Interface mutations in a minibinder against TsaE

The target was TsaE from Rhodospirillales, a protein involved in making the tRNA modification threonylcarbamoyladenosine. The site comprised helices and adjoining loops, with leucines, arginines and amide side chains on its surface.

Target sequence: MPYSLDLNSPEQTARLARLCATLCRPGDCIALEGPMGAGKTVFARAFLRALCGDEGLDVPSPTFAFVQPYDSPQGPVHHYDLWRLGDPEGLWELGWDEALDGITLVEWPDKAGDALPEGALAVRLAVLENEGRRATLEGWTRSRCGQLWNLWQQAIPTPQQGERP

Starting minibinder, 87 residues: MRLTEEELAIIVTALAFYAVENPGARRSRWRAQDLLDRVEALDDAGDPGYEEERERAAEEIVEIYRRVAREFGPSRHNAEELRRILR

Folding the sequences together gives this model.
């Protein structure tokens, strides 16, 4: 069953992204969907900064390069933007097989077709009539989605990186 | 152990809360989540091995939780319910 979360600000979009990053492990794929202006860039930046533990991390758009690699404490991370992908067969030339062993964030995932991993978390961002946003989450197990929901519902501080010991 | 799937999900959720504040708990959470995912898959398939696997998974998930709680202090998430489940 998909879960729905209302996002009343870009800060809440970033908060969701940081929670997703906290719950990710090697082999996970986040399939980020939504129209232009729905908050995908905010999500991607917060997600990668949280995964890499670097709030100052530069997160360039991979629209023209198709993929941007990162190193994280959880292992390799790859940020794909498949907007310009013509044929899913092109994914193999972009290192798709190897990237899926780590953590992947994939924008415009429909372009991947059957190459998208079965267990990917679909994060679908929508713009509401009141100009708020809504995220629909689907694809992880009931318990994993429930964890994300429980963390979202509690007043738990957003994961912060870079705190000194 | 005789814990329900829902009770196991409560325990693994507490491990997720530990992992938010304690990076050292992340691998323990990963393992516990893998065990619960397998139980859920057997449940969804109607597999006759479901009850036995749930009981086996419960033993390891509880052990993981107790180890994490010993290291990082008792869970602040759902503490009363966790006490009831794990007494």

All structures and outcomes were computed predictions, and none was confirmed by experiment. The binder's first helix lay against target T22, Q147, N150, L151 and Q154, and its second against target L23, R25, P26, Q74 and T141 to R144. Each trial mutated the best binder so far, called the template.

Trial 1 combined F17→T, W30→E and Q33→L. F17 had rested against target N150, L151 and Q154, W30 had covered target R25, P26 and Q74, and Q33 had hydrogen-bonded to target S143 and Q147. Predicted affinity fell sharply. The variant could not be placed reliably, perhaps because two aromatic surfaces and a hydrogen-bonding amide disappeared together.

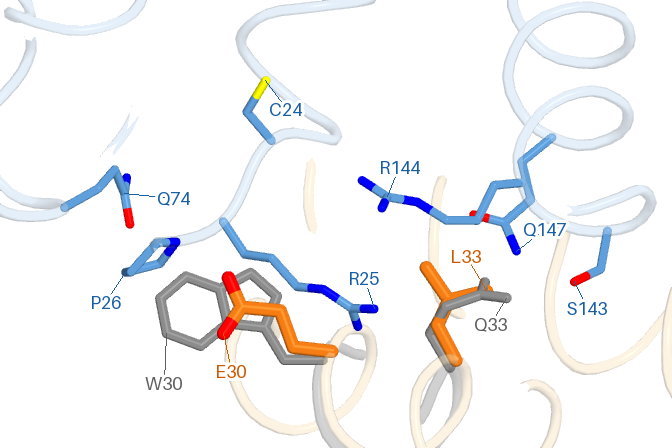
Q33→L and W30→E laid onto the template's pose near target R25, Q74 and Q147, with old side chains gray, new ones orange and target residues blue. Here and below, any dashes link polar atoms that lie close in one sampled model; some don't hold up in repeat predictions, and the text doesn't count them.

Trial 2 made E40→Q and D44→N in the second helix. E40 had hydrogen-bonded to target S143 and the backbone of target R142, whose side chain formed a salt bridge with binder D44. The variant was predicted to bind far worse and had no dependable pose. Amides preserve size but remove charge, so negative charge near this arginine probably mattered.

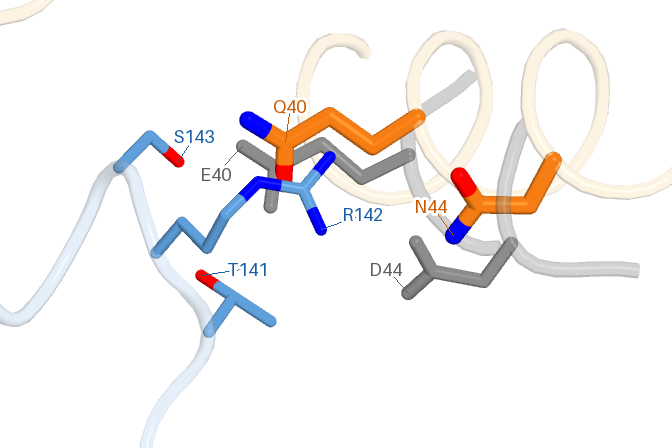
E40→Q and D44→N overlaid on the template's pose beside target T141, R142 and S143.

Trial 3 introduced R29→V, D34→E and D44→W. R29 had hydrogen-bonded to target Q147 and the target L23 backbone, while D34 and D44 had paired with target R25 and R142, respectively. The combination underperformed badly in silico, leaving its placement uncertain. Losing the acid at 44, or putting helix-disfavoring valine at 29, may have contributed.

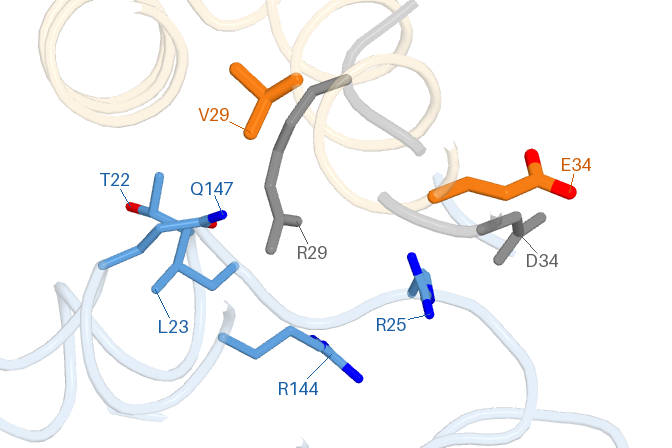
R29→V and D34→E near target L23, R25 and Q147.

Trial 4 paired E5→Q with D37→E. E5, in the first helix, had formed a salt bridge with target R142, and D37 had engaged target R25 and T141. The pair was predicted to impair binding severely. E37 kept both partners but lost the hydrogen bond to target T141, Q5 only grazed target R142, and binder T13, A16 and F17 lost contacts. Neutralizing E5 may have loosened the first helix.

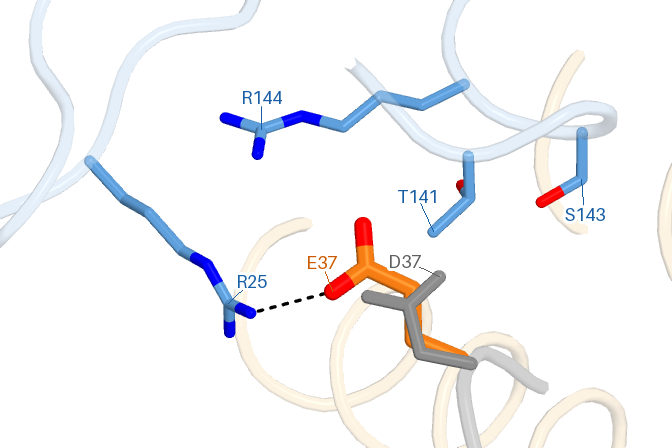
D37→E with target R25, T141 and R144.

Trial 5 changed only A9→N, at a first-helix position that had lightly brushed target S143. Predicted affinity rose, and the variant became the template. N9 made only marginal contact with target S143 and Q147, and binder E40 lost its hydrogen bond to the target R142 backbone, so the contacts did not explain the gain.

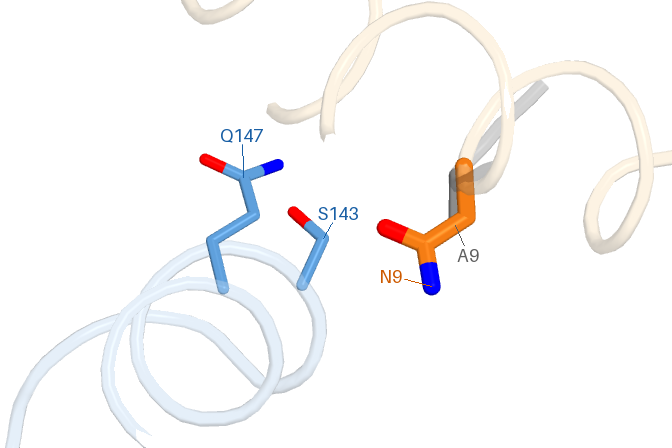
A9→N beside target S143 and Q147.

Trial 6 combined V20→L, G49→D and H77→R. V20 had leaned on target L151, G49 in the third helix had no stable partner, and H77 in a loop had skimmed target Q154. The variant was predicted to bind worse. L20 lay against target L19 and T22 instead, binder F17 lost target N150, and D49 and R77 added no contacts. The responsible mutation was unclear.

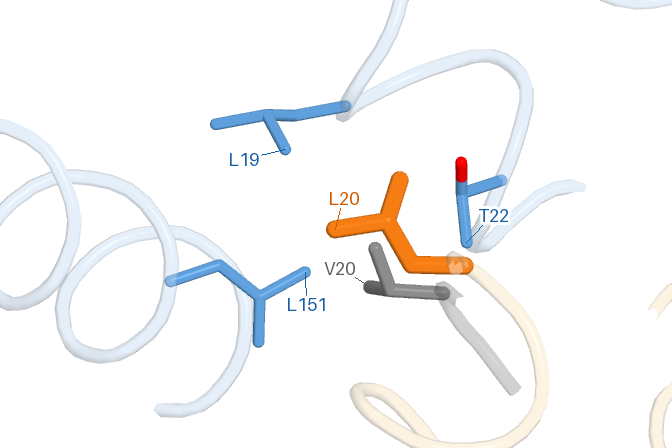
V20→L among target L19, T22 and L151.

Trial 7 made A79→P in the fourth helix, where alanine had no lasting contact with the target. Predicted affinity was essentially unchanged, and the template was retained. P79 also stayed off the interface, which probably explained the tolerance.

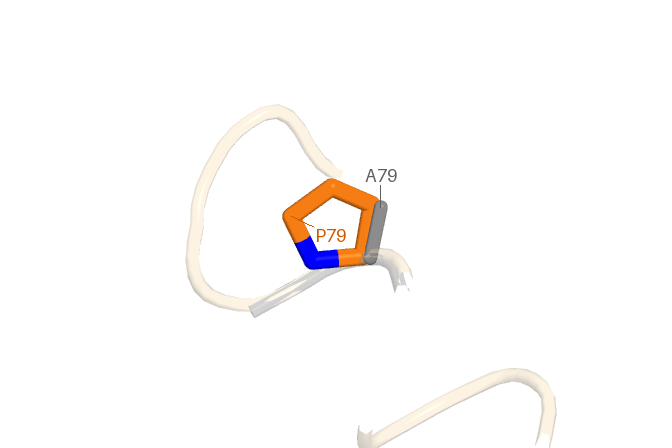
A79→P, with no target residue near enough to draw.

Trial 8 repeated V20→L and H77→R, whose original residues had met target L151 and, faintly, target Q154. The pair underperformed in silico. L20 again moved to target L19 and T22, while binder F17 lost target N150 and binder D37 lost its packing against target T141. The decline therefore did not require G49→D.

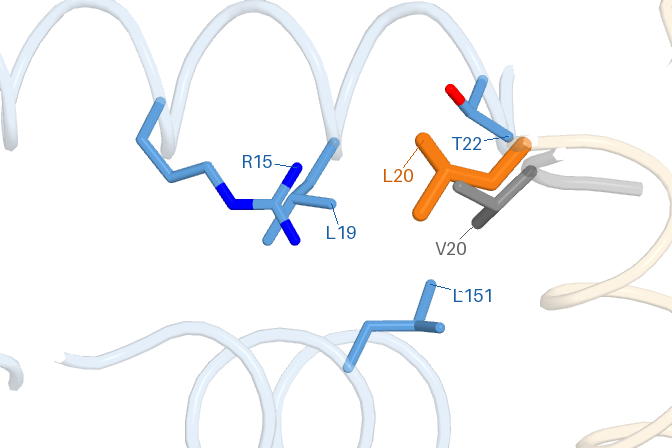
V20→L with target R15, L19, T22 and L151.

Trial 9 introduced N9→G, F17→W and E40→R. N9 had been peripheral, F17 had lain across target N150, L151 and Q154, and E40 had engaged target R142 and S143. Predicted affinity fell steeply, and no reliable pose emerged. R40 may have repelled target R142, although flexible glycine or bulky tryptophan could also have hurt.

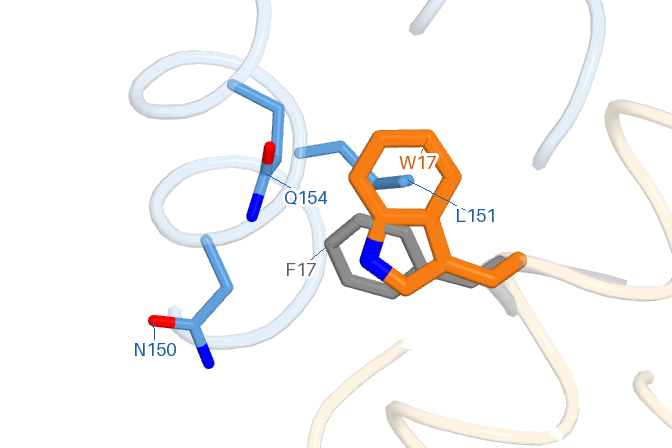
F17→W superimposed on the template's pose near target N150, L151 and Q154.

Trial 10 made the single mutation A16→E, where the alanine had sat against target Q147. This alone was predicted to impair binding greatly, and the complex became uncertain. The first helix probably approached the target too closely there to accommodate a long, charged side chain.

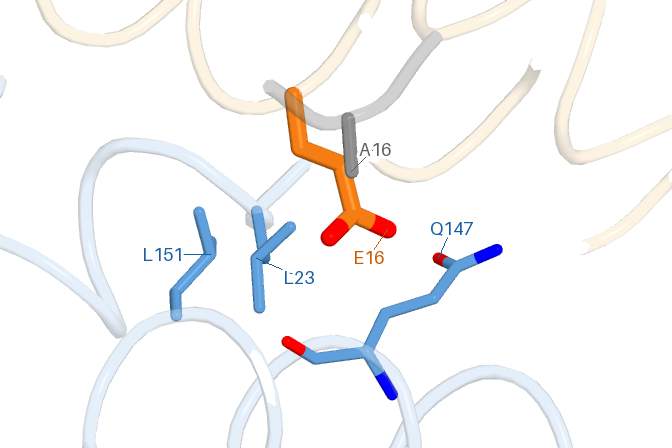
A16→E near target L23, Q147 and L151.

Trial 11 combined N9→H, V20→F and Q33→N. N9 had brushed target S143 and Q147, Q33 had hydrogen-bonded to both, and V20 had touched target L151. The variant was predicted to bind much worse, without a trustworthy pose. The shorter amide may have fallen short of its partners, or the new rings may have crowded the interface.

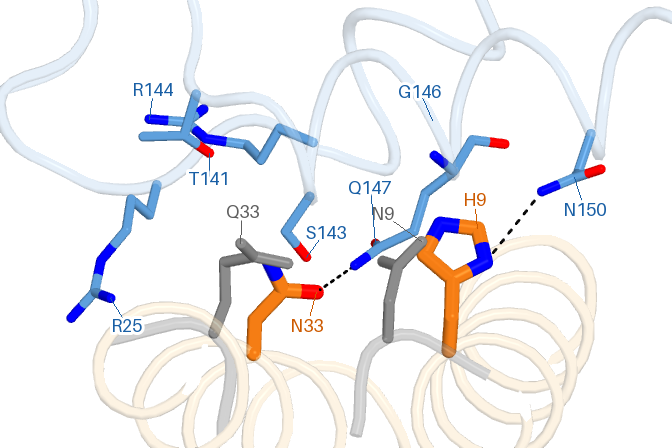
Q33→N and N9→H around target S143, R144 and Q147.

Trial 12 made L8→I, F17→R and W30→Y. L8 had no stable target contact, F17 had met target N150, L151 and Q154, and W30 had covered target R25, P26 and Q74. The variant roughly matched the template in silico and was not carried forward. R17 lay against target L151 and hydrogen-bonded to target Q154, while Y30 kept target R25 and P26 and hydrogen-bonded to target Q74. I8 remained uninvolved. New polar contacts plausibly offset the reduced packing.

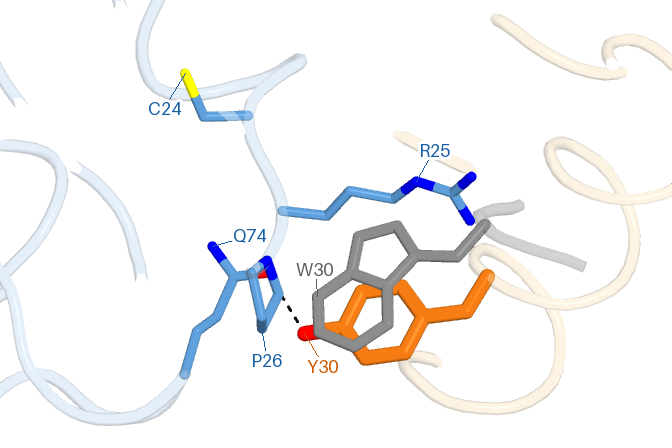
W30→Y against target R25, P26 and Q74.

Trial 13 introduced V20→L, D34→R and D37→E. V20 had touched target L151, both aspartates had formed salt bridges with target R25, and D37 had also hydrogen-bonded to target T141. The variant outperformed the template in silico and replaced it. L20 met target L19 and T22, R34 had no steady partner, and E37 kept target T141 while pairing with target R144. The longer acid may have helped in this setting, though none of these mutations was isolated. The result shifted suspicion for earlier losses toward E5→Q and H77→R.

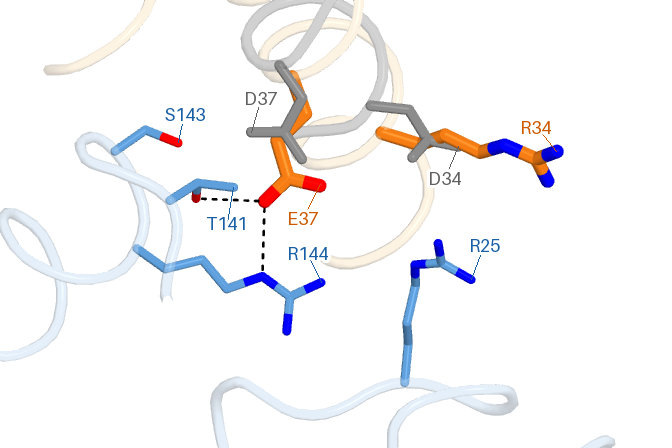
D37→E and D34→R near target R25, T141 and R144.

Trial 14 combined R26→Q, R29→V and E40→S. R26 had contacted target A50 and Q74, R29 had hydrogen-bonded to target T22, L23 and Q147, and E40 had held target R142 and S143. Predicted affinity fell heavily, with no credible placement. Serine presumably lacked the reach and charge of glutamate, and valine may again have suited the helix poorly.

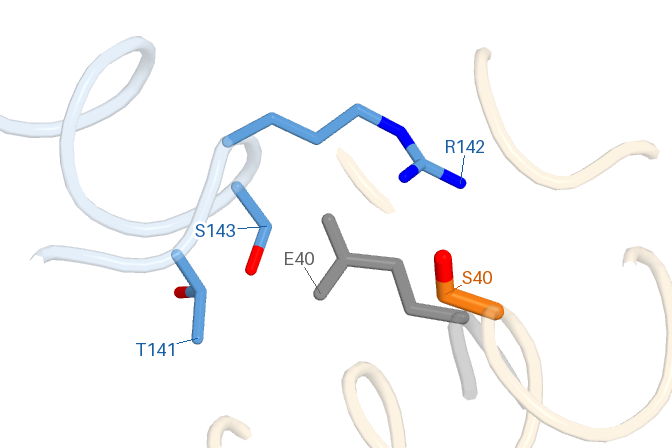
E40→S laid onto the template's pose beside target T141, R142 and S143.

Trial 15 paired D43→E with H77→R. D43 had formed a salt bridge with target R142, and H77 had grazed target Q154. The variant was predicted to bind worse. Both new residues kept the old contacts, leaving the loss unexplained.

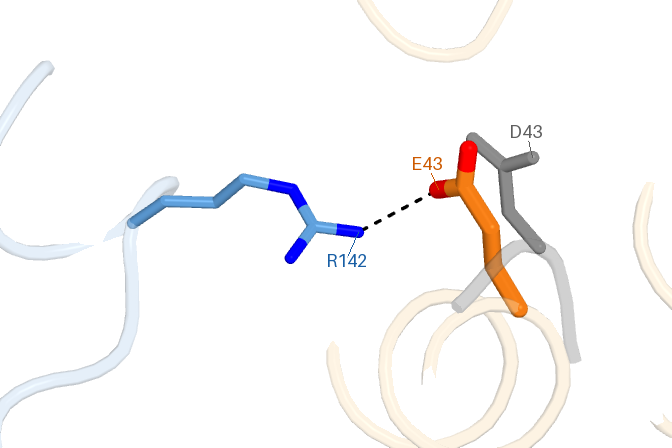
D43→E beside target R142.

Trial 16 paired R29→L with D43→E. R29 had hydrogen-bonded to target Q147 and the backbone of target T22 and L23, and D43 had paired with target R142. These mutations were predicted to improve binding and were kept. L29 touched its predecessor's partners only lightly, and E43 retained the salt bridge. Binder Q33 exchanged its hydrogen bond to target S143 for bonds to target R25 and the target L23 backbone. Leucine, which suits helices better than valine, may have removed positive charge near the target's arginines while letting Q33 reposition, but it was not tested alone.

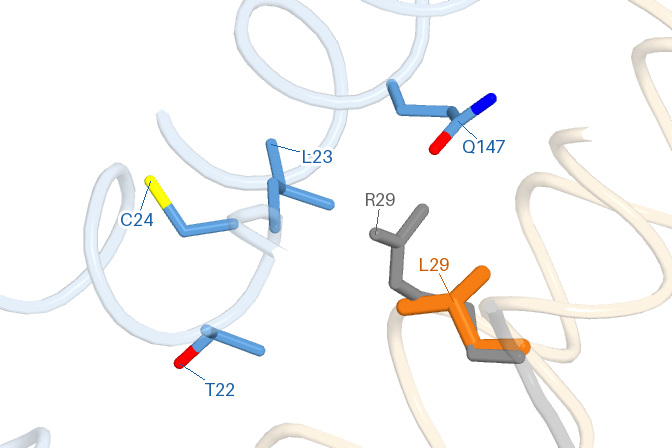
R29→L near target T22, L23 and Q147.

The best design carried A9→N, V20→L, R29→L, D34→R, D37→E and D43→E, and was predicted to bind far better than the starting minibinder.

Final sequence: MRLTEEELNIIVTALAFYALENPGARRSLWRAQRLLERVEALEDAGDPGYEEERERAAEEIVEIYRRVAREFGPSRHNAEELRRILR

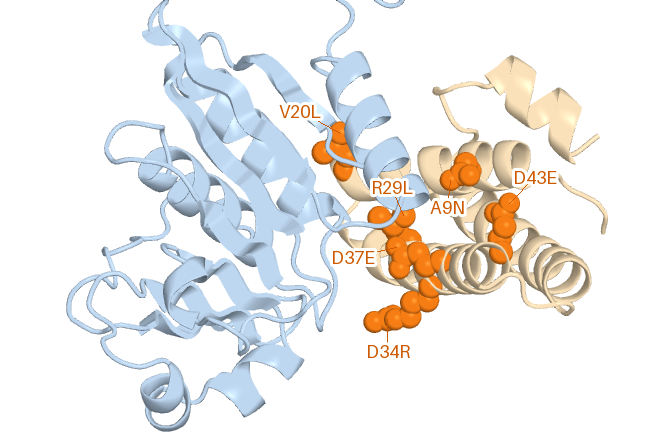
The final complex, with the target pale blue, the binder pale orange and side chains that differ from the start as orange spheres.

Overall, the predictions favored acids facing the target's arginines: binder E5, E43 and D44 paired with target R142, binder E40 against target R142 and S143, and binder E37 reaching target R25, T141 and R144. The acid at binder position 34 was dispensable, at least alongside L20 and E37. The predictions also favored glutamine at 33 for hydrogen bonding, an aromatic ring at 30 over target R25 and P26, and a side chain at 17 able to span target L151 and Q154, as phenylalanine and arginine did. Asparagine was preferred to alanine at 9, and leucine was accommodated at 20 and 29.

The predictions argued most directly against replacing the small alanine at 16 with glutamate. They also disfavored every variant that removed an acid at 5, 40 or 44, or carried valine at 29 or arginine at 77, although those mutations were seen only in combination.